Client: The target is an Actinomycetes NIPSNAP family protein, with this sequence: MITCVVEYVIDPAKIEAFERFGRRWMELVDRHGGTHHGYFLPSEGASDKALALFSFPSLAAYEEYRTLFGKDPEFIEADRIRDESGCVLRYERTFMRPLLPDAP

The starting design is a 73-residue minibinder: GPPPFRYGVPDDDAAWERYRELRVRLARDIDNGATEISLTRDEARFLYDALRKYDRDPDPFTQLYLDILAPKI

The two are predicted to dock like this:
Amino acid sequence: MITCVVEYVIDPAKIEAFERFGRRWMELVDRHGGTHHGYFLPSEGASDKALALFSFPSLAAYEEYRTLFGKDPEFIEADRIRDESGCVLRYERTFMRPLLPDAP
Amino acid sequence: GPPPFRYGVPDDDAAWERYRELRVRLARDIDNGATEISLTRDEARFLYDALRKYDRDPDPFTQLYLDILAPKI
């Protein structure tokens, strides 16, 4: 299992567009073999930092999902939210091995 | 969330399908701990060149793939 951690720098004036972007992508990840752990938005402290985490069972599963980004209409529409609003200024991806709590 | 911006897409649909297929196949070899990748020299050369040409916003696995492919080409 691998976890992608995305660190965003966002435009705070466009937080509502970033929220729509995150909601759409959480659905897409969950439908295409991944598990989205959520988007984490500014509250106190830095106004322009956000975090998102999602996992795939294998590298191959991640690559199969990734092949949809430039071709699948729903993925293209999700990218349009970001691109048209300019809500994401930059991002950085890090892949990590998850250590998660047991489910109750 | 997923990477928000870029996955390089070749202009040619056939080239894109080959690029996509080879990425997945290499990833599967890595997942299985293969000591020998399943790509031929020609396939490895194609994927190596495509990663450098199309991946304008590489993730950490792009460099891993390039490192694995370089000795095969």

What is the site like?

Consultant: It centres on a helical stretch of the target, where hydrophobic L59 and Y62 lie among charged E63, E64 and R66. Nearby are strand residues I2, Y91, R93 and F95, and a loop bearing F69 and K71. The binder meets these with helices 1 and 3 and its loops. Every structure here, and every gain, loss or tie, is a computational estimate rather than a measurement.

Client: What does P4Q/D31L do to the binder?

Consultant: The predicted effect is strongly negative. Loop residue P4 rests against target F21, R82 and Y91, while Q4 finds no lasting partner. In helix 1, leucine cannot replace D31's hydrogen bonds to the backbone of target L59 and A60. The binder also shifts position.

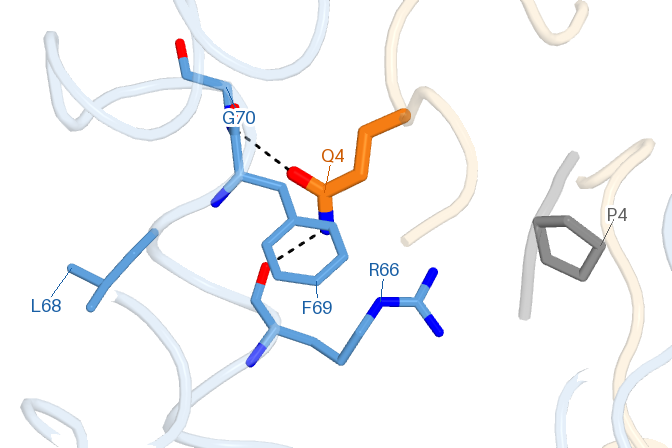
P4Q near target R66, L68, F69 and G70, with the old binder laid onto the new pose; close-ups show old side chains gray, new ones orange and target residues blue. Each close-up shows one of several predicted models, with close polar atoms joined by dashes; the text goes by what most predictions agree on, which may be fewer bonds.

Client: And R23Y/D59S?

Consultant: It ranks lower. Tyrosine in helix 1 reaches target T67 and the E63 backbone, but forfeits the salt bridge to E63. Serine in the loop loses D59's salt bridges to target R66 and R93 and its hydrogen bond to target Y62. Either lost charge could matter.

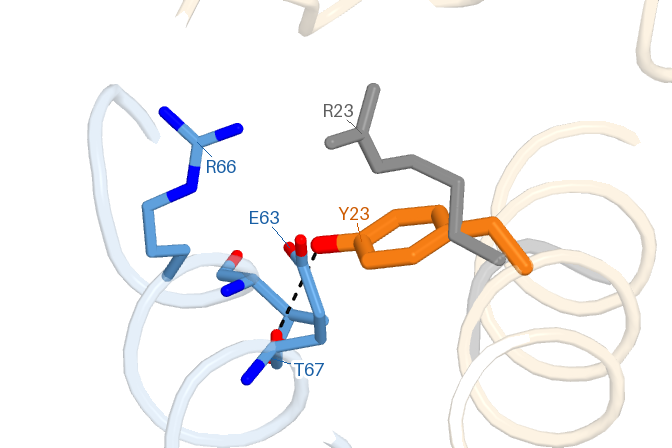
R23Y with target E63, R66 and T67.

Client: What about P4R/V9A, in the N-terminal loop?

Consultant: This candidate ranks higher and becomes the baseline. The pose moves, R4 gives up proline's contacts, and A9 loses valine's faint touch on target G70 and K71. The contacts don't explain the gain, but P4's are evidently dispensable here.

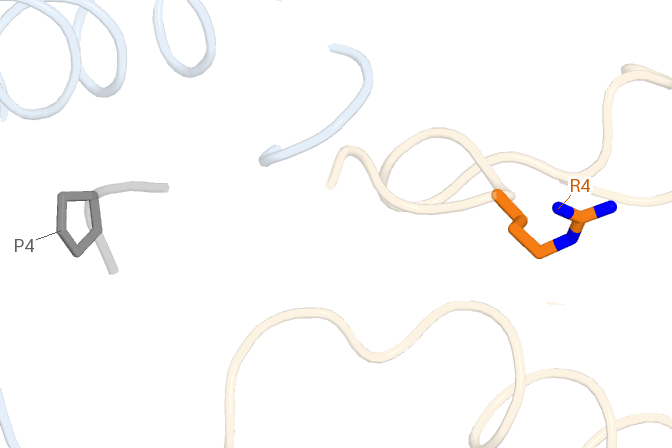
P4R, with the old binder laid onto the new pose and no target residue close enough to draw.

Client: How does D31V/P58D fare?

Consultant: Its predicted effect is negative. Valine stays against target S58 and L59 but loses the backbone hydrogen bonds. In the loop, D58 bonds to target Y91 and R93, while binder D57 lets go of Y91 in the shifted pose, so the new bonds may partly just replace old ones.

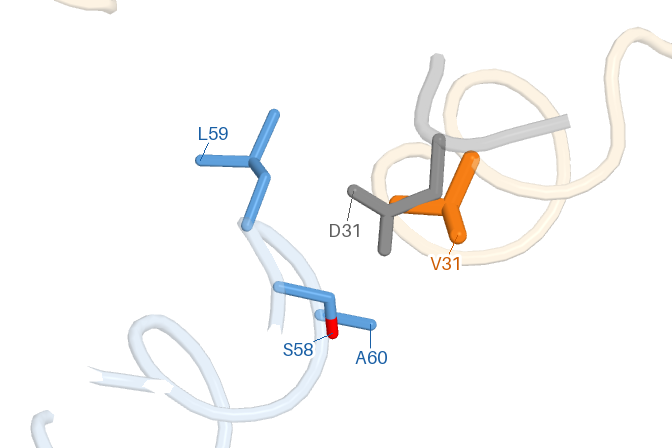
D31V with target S58, L59 and A60.

Client: Y7E/R23Y?

Consultant: That ranks lower. Glutamate in the loop abandons Y7's contact with target F69, Y23 again cannot form a salt bridge with target E63, and the pose moves.

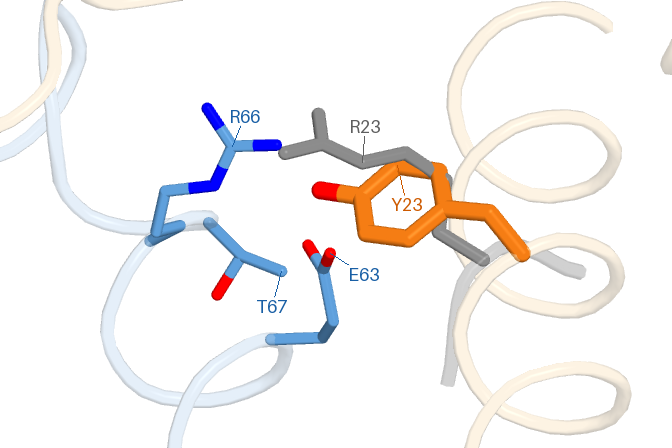
R23Y beside target E63, R66 and T67.

Client: What happens with Y7F/Y65M?

Consultant: The candidate ranks far lower. Without the hydroxyl, the ring at 7 leaves target F69 for G70, K71 and I76. In helix 3, M65 keeps none of tyrosine's contacts with target L59 and E63. The displaced binder's F61 also parts from target I2 and Y62.

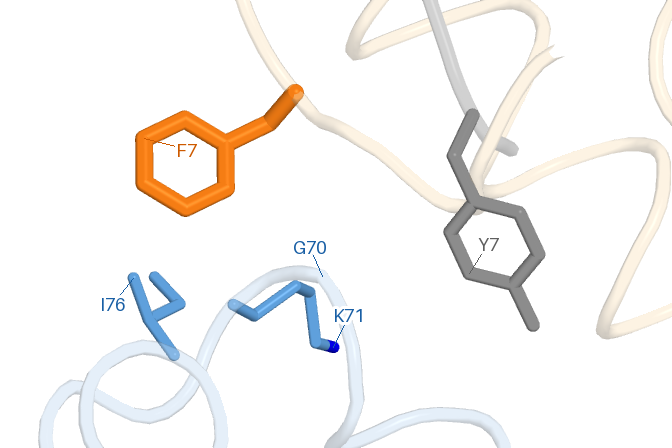
Y7F with target G70, K71 and I76, the old binder laid onto the new pose.

Client: And D31P/F61Y?

Consultant: The predicted effect is negative. Proline, a poor fit for helices, loses D31's hold on the target backbone as the pose shifts. In helix 3, F61 nestles among target I2, L59, Y62 and F95, whereas tyrosine keeps only L59 and F95.

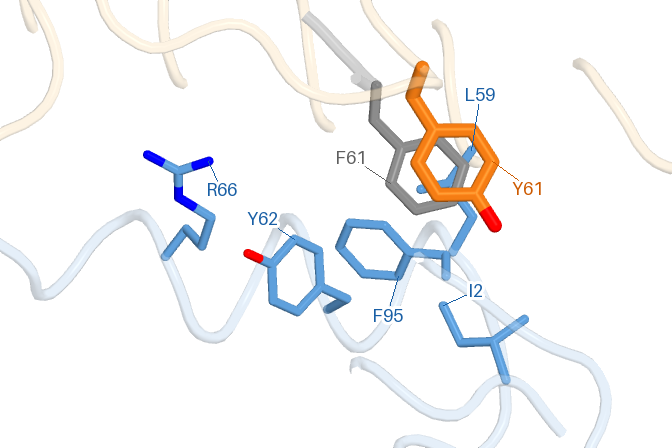
F61Y with target I2, L59, Y62, R66 and F95.

Client: What of T62W/Y65K, both in helix 3?

Consultant: It ranks much lower. In the baseline, T62 hydrogen-bonds to target R66 and Y65 to target E63. Tryptophan's bulk or lysine's charge might disturb this patch, but the candidate has no reliable placement to judge from.

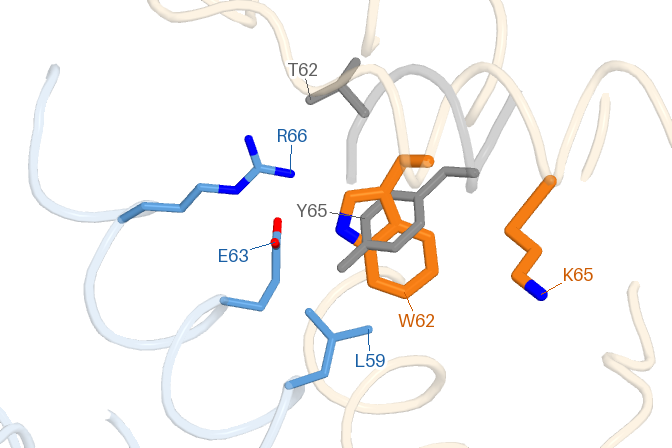
T62W/Y65K laid onto the earlier design's pose, with target L59, E63 and R66.

Client: R4K/Y65M?

Consultant: The predicted effect is positive, making this the baseline. Position 4 still has no lasting contact. M65 lies against target E63, without tyrosine's hydrogen bond or its contact with target L59. Elsewhere, binder D55 gains a salt bridge to target R66, and binder A9 and R23 reach target K71 and T67, respectively, though binder R28 loses its bridge to target E64. Neither change can be credited alone, and Y65M's two outings show how much context matters.

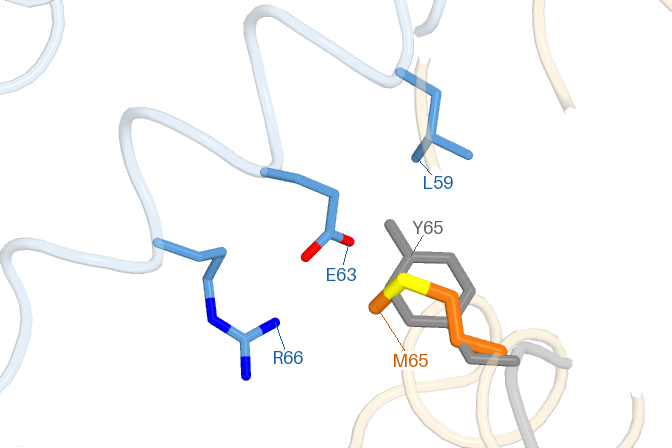
Y65M with target L59, E63 and R66.

Client: How about R28E/F61Y?

Consultant: That ranks far lower. Position 28 in helix 1 only grazes target A60 either way, though glutamate brings negative charge toward an acidic helix. Y61 again loses target I2, perhaps because a hydroxyl suits that hydrophobic spot poorly.

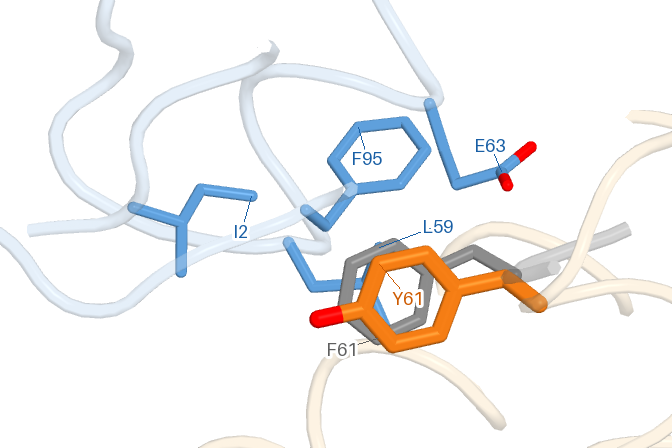
F61Y with target I2, L59, E63 and F95.

Client: And F61Y/Q63L?

Consultant: It ranks lower. Binder position 63, in helix 3, has no persistent contact as either residue. Tyrosine once more loses target I2, which makes it the likelier cause.

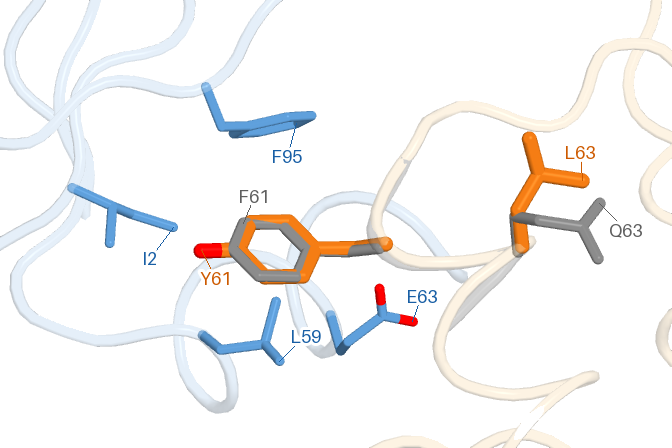
F61Y/Q63L with target I2, L59, E63 and F95.

Client: What does P3G/D11S do?

Consultant: The predicted effect is strongly negative. These loop residues only brush the target, P3 at D83 and D11 at K71. Afterwards G3 skims other residues, S11 is out of contact, and binder Y7 loses a hydrogen bond to target R93 as the pose shifts. Glycine may loosen the loop, but that is conjecture.

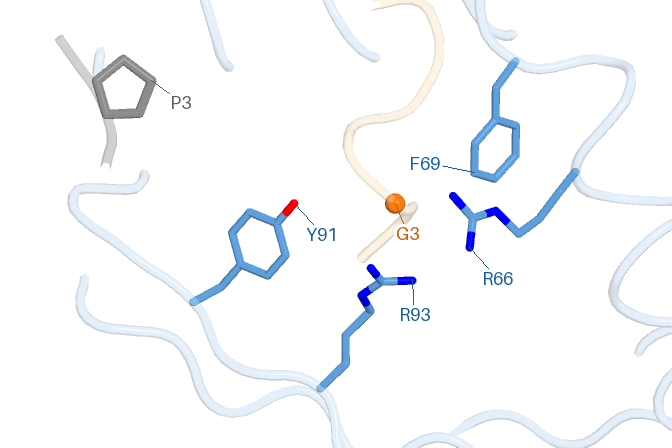
P3G with target R66, F69, Y91 and R93, the old binder laid onto the new pose.

Client: K4F/R20H?

Consultant: This one ranks much lower. Position 4 remains unengaged. In helix 1, the shorter, mostly neutral histidine trades R20's salt bridge to target E64 for hydrogen bonds to target E64 and T67. The pose moves, and binder Y7 loses target F69 and R93.

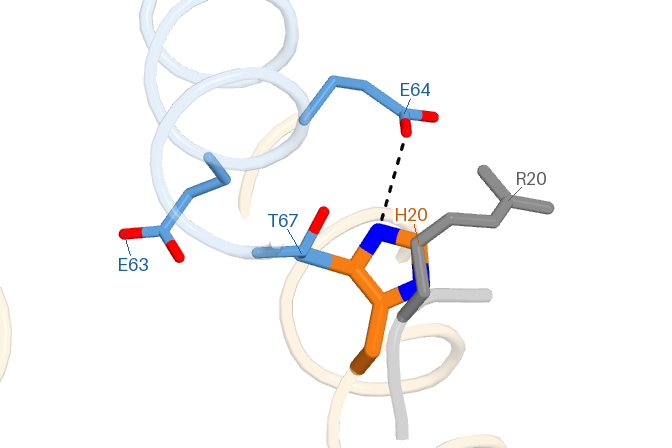
R20H with target E63, E64 and T67.

Client: What about G8S/P71A?

Consultant: It ranks higher and is the new baseline. Loop residue 8 goes from grazing target F69 to grazing F69 and G70, and binder position 71 in helix 3 has no regular contact either way. Serine may steady the loop and alanine the helix, but the contacts offer no explanation.

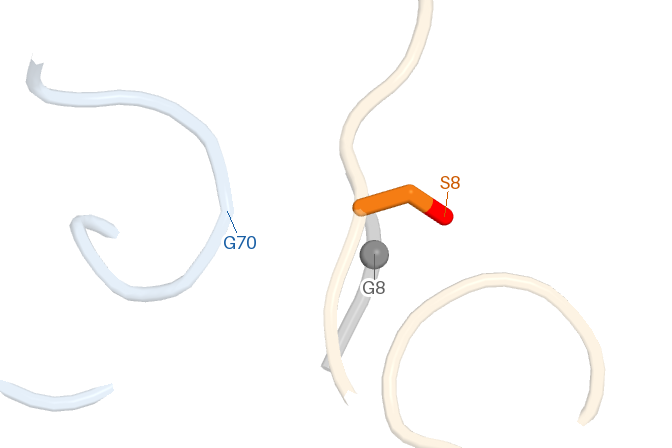
G8S with target G70.

Client: And S8G/F61Y?

Consultant: The predicted effect is large and negative. Glycine keeps serine's light contacts, while Y61 again loses target I2. Salt bridges from binder R6 to target D83 and binder D57 to target R93 also disappear.

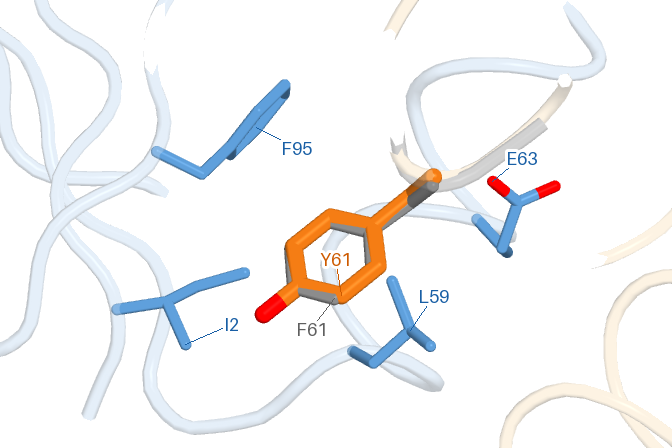
F61Y among target I2, L59, E63 and F95.

Client: R23Y/D57S?

Consultant: It ranks far lower. The changes remove R23's charge opposite target E63 and that of loop residue D57, which bonds to target Y91 and R93. Those losses may explain it, but the modelled arrangement is too uncertain to show new contacts.

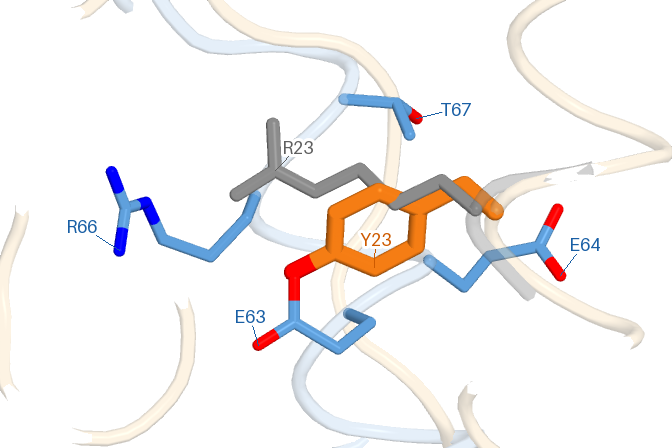
R23Y laid onto the earlier design's pose, with target E63, E64, R66 and T67.

Client: How does S8W/A27Y fare?

Consultant: Its predicted effect is strongly negative. Both changes put large rings in place of small side chains, and A27 in helix 1 sits snugly against target L59, A60 and E63. Crowding is plausible, though no dependable pose emerges to confirm it.

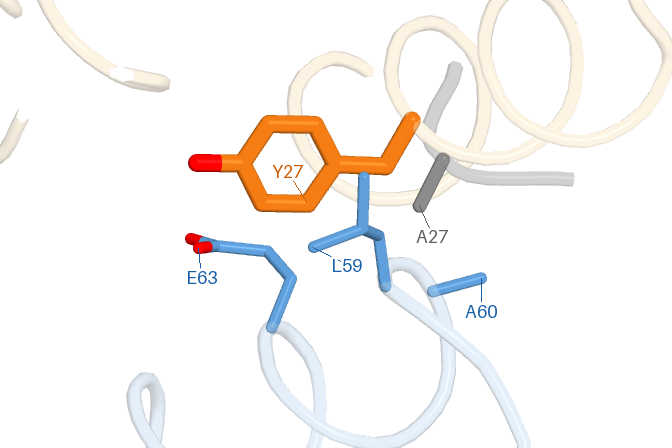
A27Y laid near target L59, A60 and E63.

Client: Which design is best overall?

Consultant: The G8S/P71A baseline, which carries P4K/G8S/V9A/Y65M/P71A relative to the start. It ranks far higher than the start and has a confidently predicted interface, though real binding is unknown.

Its sequence is: GPPKFRYSAPDDDAAWERYRELRVRLARDIDNGATEISLTRDEARFLYDALRKYDRDPDPFTQLMLDILAAKI

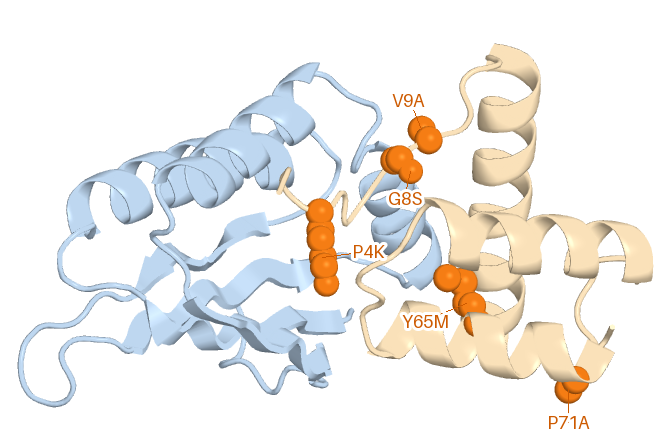
The final complex, with the target pale blue, the binder pale orange and side chains that differ from the start as orange spheres.

Client: So what does this target want from a binder?

Consultant: The changes all come in pairs, so individual preferences are inferences. The predictions favor phenylalanine at binder 61 against target I2, L59 and F95, a small residue at 27, and aspartate at 31 bonding to the target backbone. They favor complementary charges too: binder R20 and R23 facing target E64 and E63, and binder D55, D57 and D59 facing target R66 and R93. Tyrosine at binder 7 suits target F69 and R93, while the improvements come from changes at the fringe of the interface or beyond it.

They argue against tyrosine at binder 23 or 61 and against replacing D31 with a nonpolar residue, since every such candidate ranks lower. More tentatively, they disfavor removing the interface charges or adding bulk at binder 8, 27 or 62.